Interviewer: Our target is a bacterial AMMECR1 domain-containing protein. The site spans strands, helices and loops, and the binder is an 83-residue minibinder.

The target sequence: MNHSVEERKILLQAARKSIESIFTGKEPAACDYEKYPSLKDNLGAFVTLTINKRLRGCIGYIFSDNTLYDTVCDAAVQAAIHDPRFPPLTKNEFEQIEIEISILSKPFPMESYDDIVVGKHGLILEEPGMRALLLPQVPVEYNMDRDQYLRALCEKAGAFRDCWKRKQLRINLFTAEVFSESKVEGENGSS

The starting binder: RKKKELILPNAPLPEDFDIEKMAERFKKLLESFTGEKFKIVSIKRKGKKGKIEFESENNYFSYSFDNEENKFKSSSPFHIRAR

Predicted starting complex, target first:
Amino acid sequence: MNHSVEERKILLQAARKSIESIFTGKEPAACDYEKYPSLKDNLGAFVTLTINKRLRGCIGYIFSDNTLYDTVCDAAVQAAIHDPRFPPLTKNEFEQIEIEISILSKPFPMESYDDIVVGKHGLILEEPGMRALLLPQVPVEYNMDRDQYLRALCEKAGAFRDCWKRKQLRINLFTAEVFSESKVEGENGSS
Amino acid sequence: RKKKELILPNAPLPEDFDIEKMAERFKKLLESFTGEKFKIVSIKRKGKKGKIEFESENNYFSYSFDNEENKFKSSSPFHIRAR
């Protein structure tokens, strides 16, 4: 758990108020970085909106030169009105959303496939002409082991699904801190 | 110069989505983030899967999705680097 419950509530409230501002015109408050210095860190994040547990929008950033607070506010608005998979969020829909925030670590290079911890690590494939990203929750949601996770990554990149067996691919790993309005403490382990 | 990389994480699409409206929204997003004009060069859909291709003077992007039940579902990660 990288951020306190209080910091997580601040980010969730900022995300919600940023989306609300689309309809009210009232901007969210600035962050008090003296009191909450970790919210100034330059980390990637994305915001997931659901209605009745179904995806309604999800956009974010792998890394950002803005503060984490501002990145979350921006990602929240992007997920609400600029996710091209959906029309812009309506006011009626806004009253039905739940907000989830994912804060990404800075990616770091994989040295061996044995570095991969399913359920902990996201994967970024960085081979020439082959780029794909899978989030850490994906193999848990689909009951994948490591090899199936690597196969899914190759297929996402449009590559042969077993190309990872032929040579070690250039992969970066990252972790995600995930929490939502209904689960501000997130999940502490699987099963 | 900007180092933002926008991601659209994996997710199943609604069954009743309008692929042509989705393609136009993708085009607008690409233009906003890159500062370039894009054209939609192909839209292909077969059942629950499809592919949209976009082209500008300096860039090419594609978005593929597969919502079929017995496969790992969702769109590819879609990364847009701001200019």

Designer: Every structure and outcome here is computed, not measured. Mutations are always in the binder, and the residues they touch are the target's.

Interviewer: Binder I7 rests on F46, G60 and I62, pairing backbones with G60. A11 touches L55, F72 covers L134, V138, Y142 and M144, and P77 grazes L133 and K156. How would you categorise I7V+A11G+F72V+P77D?

Designer: Affinity-enhancing in the prediction, so it becomes the current lead. V7 keeps the pairing, V72 retains V138 and Y142, and binder K71 gains Y142. G11 and D77 only graze the target. These contacts don't explain the gain.

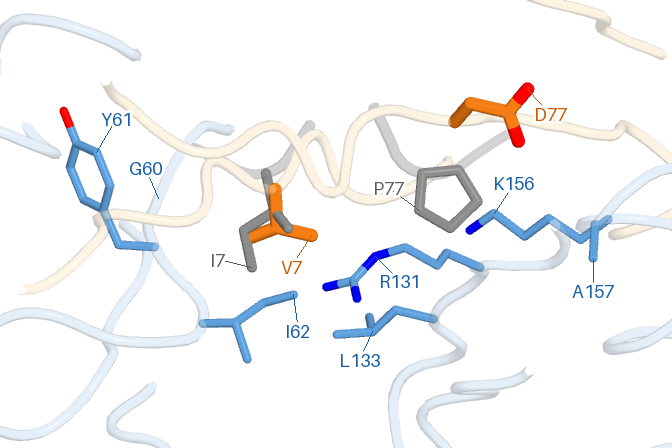
I7V+P77D near target G60, I62 and K156, with old side chains gray, new ones orange and target residues blue. The close-ups each come from a single predicted structure, whose polar contacts are dashed; the description keeps to bonds found in a majority of the models.

Interviewer: Binder V7 touches G60 and I62, P9 sits against F46, C58 and L135, N70 bonds to Y142, and H79 meets L133. Does V7L+P9D+N70W+H79F cost us binding?

Designer: Yes, much predicted binding is lost, so the lead stays. The pose shifts, L7 trades I62 for F46, W70 meets R85 and F79 meets R131. D9 loses F46 and L135, plausibly because charge suits that hydrophobic surface poorly.

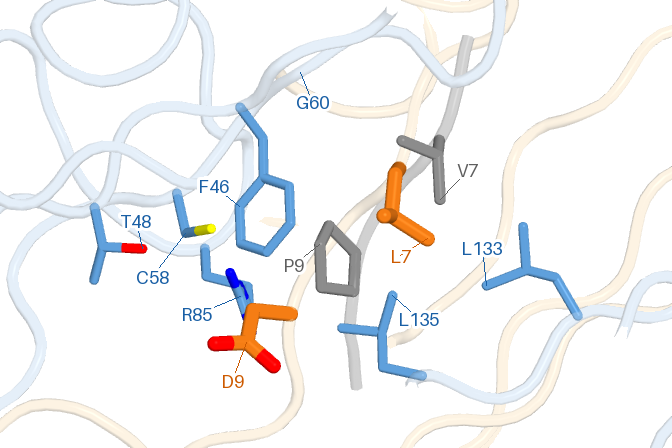
V7L+P9D near target F46, C58 and L135.

Interviewer: Binder L8 contacts I59, P84 and R85, and H79 contacts L133. N10 skims R85, and K73 skims E155. Does L8I+N10P+K73Y+H79R sacrifice binding strength?

Designer: No, predicted strength improves, making this the current lead. I8 keeps those partners, P10 stays peripheral, and R79 approaches the like-charged R131. Y73 lies across V138, Y142, M144 and A152, with a backbone hydrogen bond to K156, while binder D77 bonds to L133's backbone. The ring's burial probably helps, though no mutation is isolated.

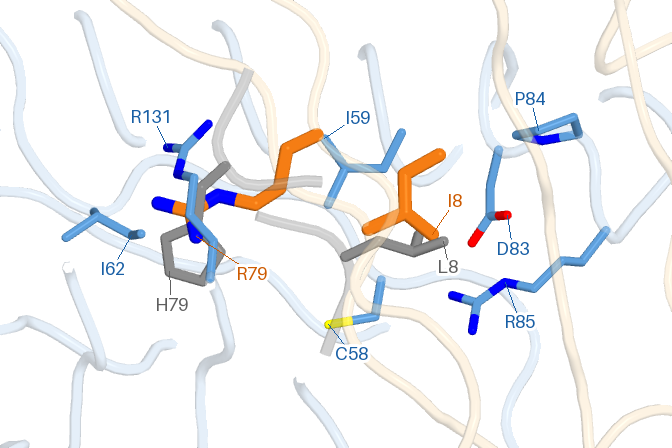
L8I+H79R near target I59, P84, R85 and R131.

Interviewer: Binder K4 touches Y61 and forms a salt bridge with D74, F26 rests on P84 and R85, and Y73 and R79 sit as described. What would you expect from K4R+F26M+Y73W+R79F?

Designer: Expect much weaker binding, so we keep the lead. R4 retains the bridge and F79 adds packing, but M26 loses R85, and W73 loses V138 and the K156 bond. Those losses may outweigh the gains.

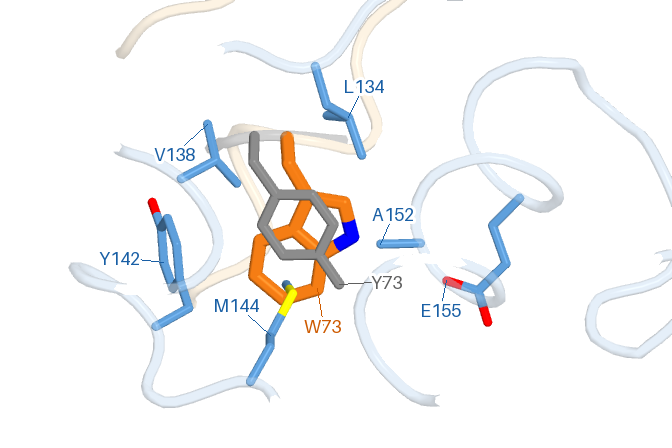
Y73W near target V138, Y142, M144 and A152.

Interviewer: Binder V7 contacts F46 and I62, Y63 touches R85, V72 brushes Y142, and R79 neighbours R131. With V7I+Y63F+V72I+R79F, should we expect improvement?

Designer: No, expect a steep decline. I7 and F79 add packing, but F63 and I72 make no lasting contact, and binder I8 loses R85. A looser hold on that arginine may be responsible.

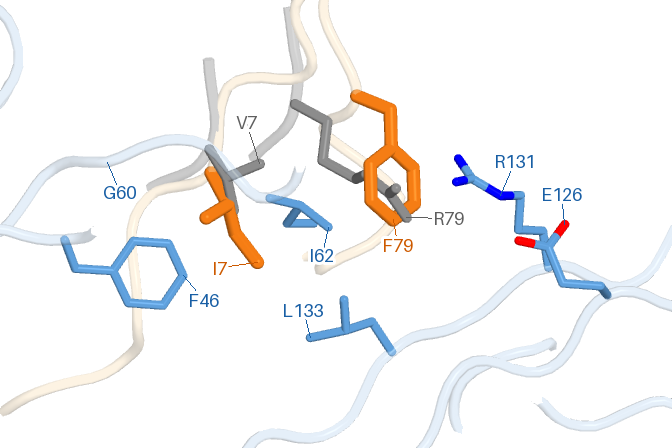
V7I+R79F near target F46, I62 and R131.

Interviewer: In the unchanged lead, I8 and Y63 touch R85, Y73 covers the Y142 patch, and R79 faces R131. Does I8L+Y63F+Y73K+R79I outperform it?

Designer: No, it is predicted to underperform badly. L8 keeps its partners, but F63 and I79 disengage and K73 only grazes K156. Lysine probably cannot replace the ring's broad packing surface.

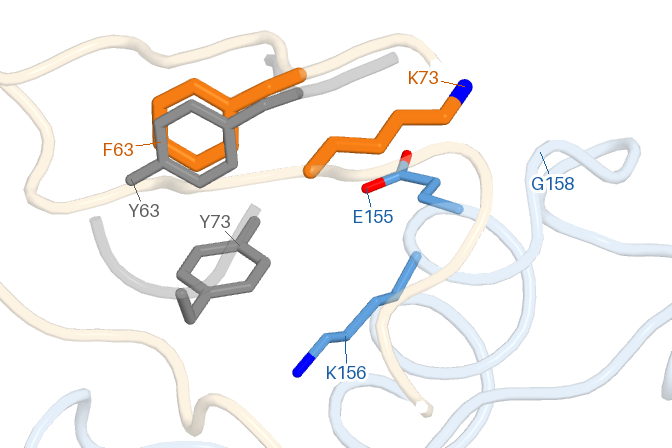
Y73K+Y63F with target E155 and K156, the old binder overlaid on the new pose.

Interviewer: Binder R1 has no stable partner, K4 pairs with D74, V72 brushes Y142, and Y73 fills its patch. How would you categorise R1E+K4Q+V72P+Y73E?

Designer: Affinity-reducing, as modelled. E1 stays free and Q4 loses the salt bridge. P72 reaches V138, Y142 and M144, perhaps partly compensating as E73 leaves them and approaches the similarly negative E155.

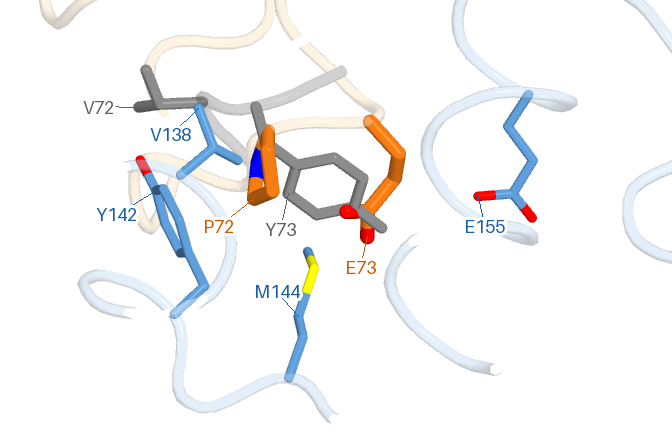
Y73E+V72P near target Y142, M144 and E155, the old binder overlaid on the new pose.

Interviewer: Back on the lead, K4 pairs with D74, V7 contacts F46 and I62, P10 skims R85 and K156, and M22 touches R85. Does K4Q+V7N+P10D+M22Y cost us anything?

Designer: Yes, a great deal of predicted binding. Q4 bonds to S64, D10 bridges to K156 and Y22 adds P84, but the pose shifts, and binder I8 and L13 lose R85. N7 keeps its contacts, though its amide may suit those hydrophobic neighbours poorly.

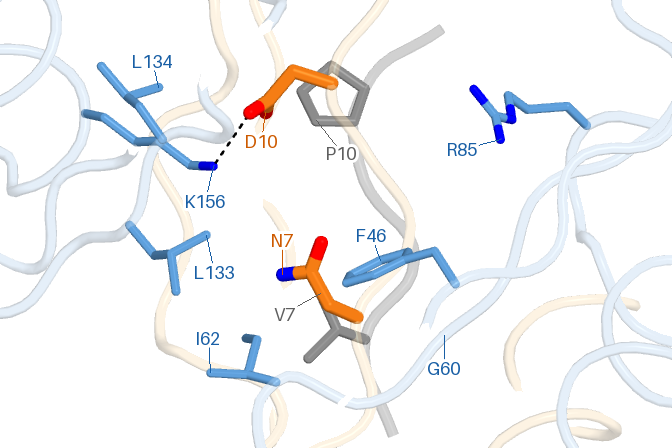
V7N+P10D near target F46, I62 and K156.

Interviewer: Binder K4 meets Y61 and D74, and L6 meets I59, Y61 and Q78. G11 grazes L55 and R85, and S75 grazes K156. Does K4F+L6I+G11Y+S75E sacrifice strength?

Designer: Yes, computed strength falls sharply. Y11 settles on L55 and C58 and E75 stays marginal, while F4 loses D74 and I6 loses Q78. Lost hydrogen bonds from binder Y73 and D77 may also contribute.

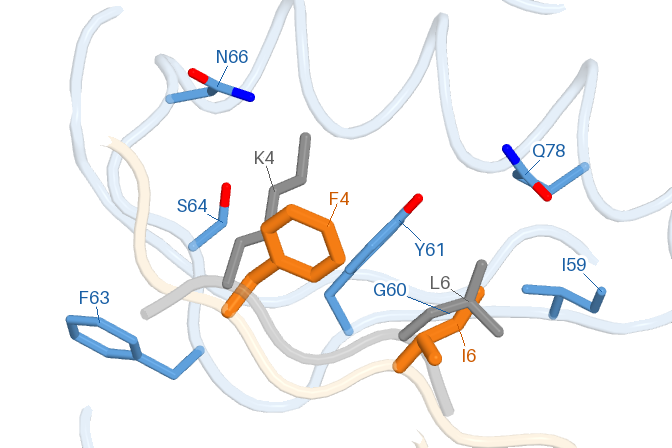
L6I+K4F near target I59, Y61 and Q78.

Interviewer: Binder I8 and F26 press on P84 and R85, P12 touches L55, and D77 engages L133 and K156. What would you expect from I8D+P12I+F26E+D77V?

Designer: Expect far weaker binding. The variant cannot be placed reliably, so its contacts are unknown. Putting acids at hydrophobic packing positions could disrupt the interface or the fold.

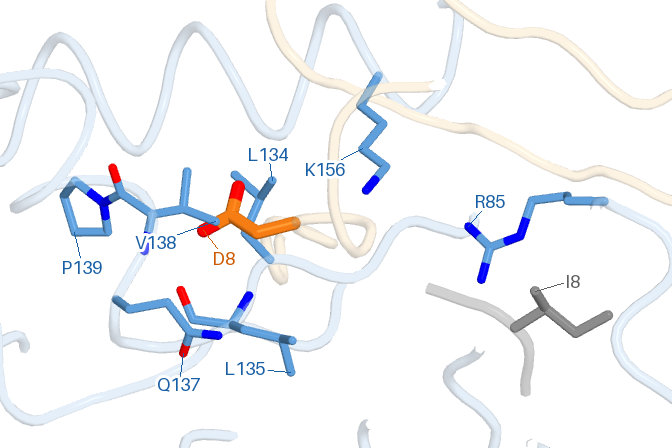
I8D with target R85, L135 and K156, the variant overlaid on the earlier pose.

Interviewer: Binder K2 is free, V7 touches F46 and I62, M22 touches R85, and R25 bonds to the backbones of P84 and F86. Should K2M+V7T+M22D+R25A improve the lead?

Designer: No, expect a large decline, again without a trustworthy pose. Alanine cannot make arginine's side-chain hydrogen bonds, and T7 and D22 add polarity at packing positions. Any of these could matter.

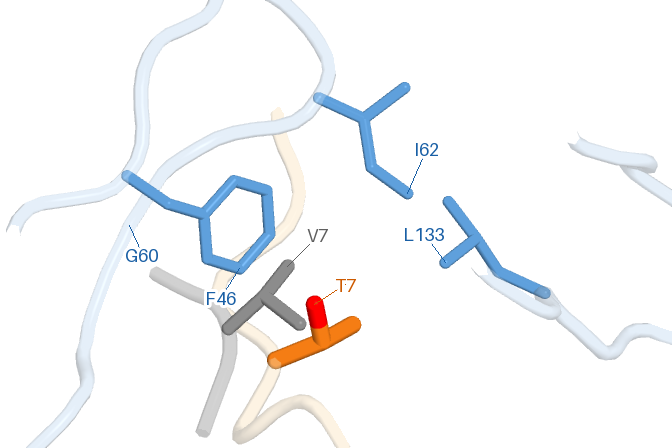
V7T near target F46, G60 and I62.

Interviewer: Binder E5 bridges to R131, I8 meets I59, P84 and R85, L29 touches P84, and S75 skims K156. Does E5I+I8F+L29F+S75D outperform the current lead?

Designer: No, its predicted binding is far poorer. I5 swaps the bridge for I62 and F63, F8 loses I59, and F29 and D75 gain nothing. Binder Y73 also loses V138 and M144, so the larger rings may alter the fit.

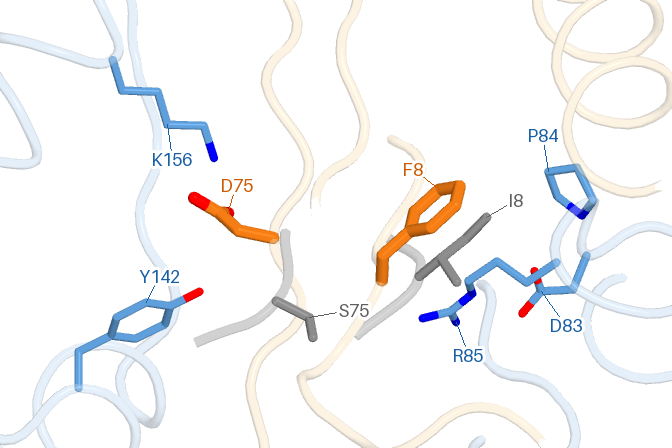
I8F+S75D near target P84, R85 and K156, the old binder overlaid on the new pose.

Interviewer: Binder K2 is free, F26 contacts P84 and R85, and K71 and V72 brush Y142. How would you categorise K2L+F26V+K71R+V72A?

Designer: Strongly affinity-reducing, by prediction. L2 finds F63, R71 stays marginal and A72 makes a backbone bond to Y142. However, V26 loses R85 and binder R25 loses its F86 bond, suggesting valine is too small to support that loop.

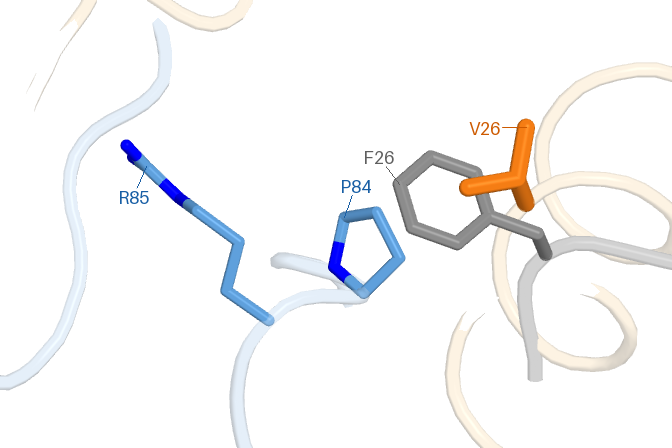
F26V near target P84 and R85.

Interviewer: With binder K2 free, P12 on L55, K71 skimming Y142 and R79 beside R131, does K2I+P12Y+K71F+R79E cost us binding?

Designer: Yes, the predicted loss is large, although E79 forms a salt bridge with R131. I2 stays free and Y12 loosens from L55. F71 reaches Y142 and M144 while binder Y73 loses V138 and M144, so the rings may compete.

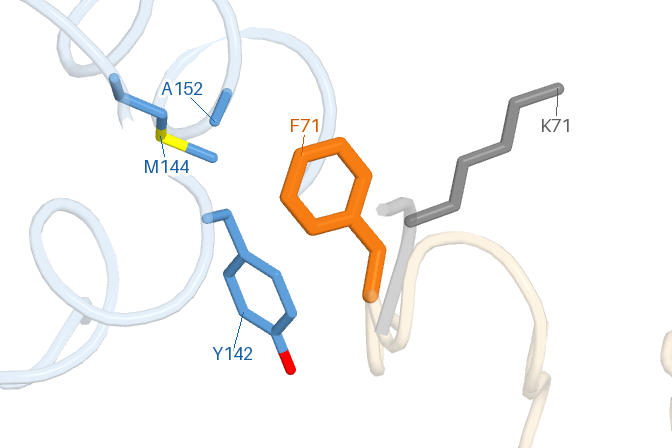
K71F near target Y142, M144 and A152, the old binder overlaid on the new pose.

Interviewer: Binder L6 reaches Q78, F26 and Y63 touch R85, and D77 bonds to L133 and K156. Does L6I+F26I+Y63T+D77L sacrifice strength?

Designer: Yes, modelled strength drops steeply. I6 loses Q78, I26 and T63 lose R85, and L77 keeps its neighbours without the polar bonds. Stripping packing from R85 is a likely contributor.

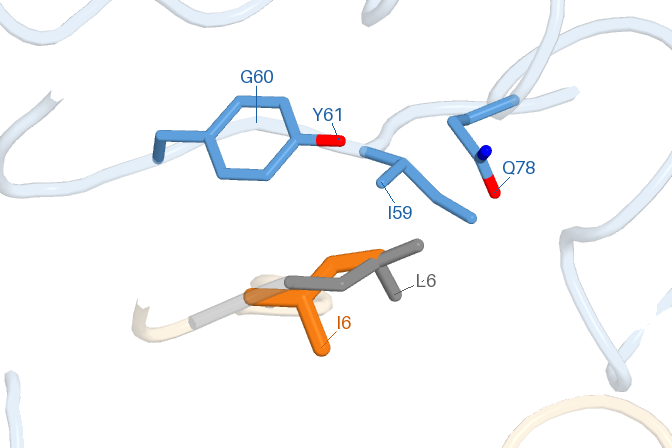
L6I near target I59, Y61 and Q78.

Interviewer: Which design comes out best?

Designer: The lead from the third trial, carrying I7V+L8I+N10P+A11G+F72V+K73Y+P77D+H79R. It is predicted to bind far better than the start, with a confidently modelled interface.

Its sequence: RKKKELVIPPGPLPEDFDIEKMAERFKKLLESFTGEKFKIVSIKRKGKKGKIEFESENNYFSYSFDNEENKVYSSSDFRIRAR

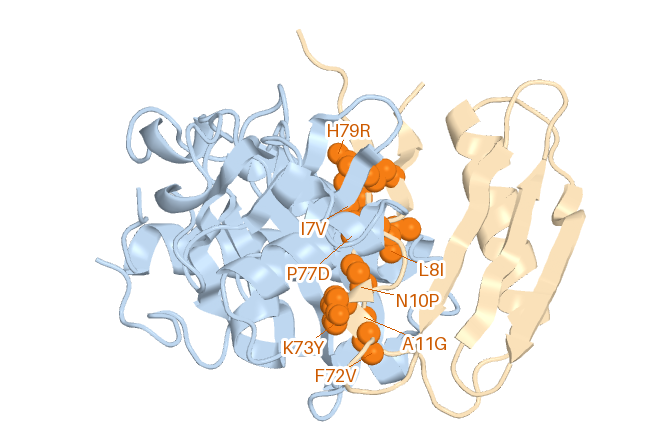
The final complex, with the target pale blue, the binder pale orange and side chains differing from the start as orange spheres.

Interviewer: What does this target want from a binder?

Designer: Mutations come in groups, so individual preferences are inferred. The predictions favor a hydrophobic binder strand, L6, V7 and I8 followed by P9, paired with target G60. They favor enclosing target P84 and R85 with binder I8, M22, F26, L29 and Y63, while R25 hydrogen-bonds to that loop's backbone. Binder Y73 suits the Y142 patch, and binder K4, E5 and D77 complement target D74, R131 and K156.

They disfavor polar replacements at binder positions 7 to 9, losing the ring at 26 and replacing Y73. Extra contacts alone are a poor guide: every variant that removes R79's apparent repulsion with target R131 fares worse, though always alongside other changes.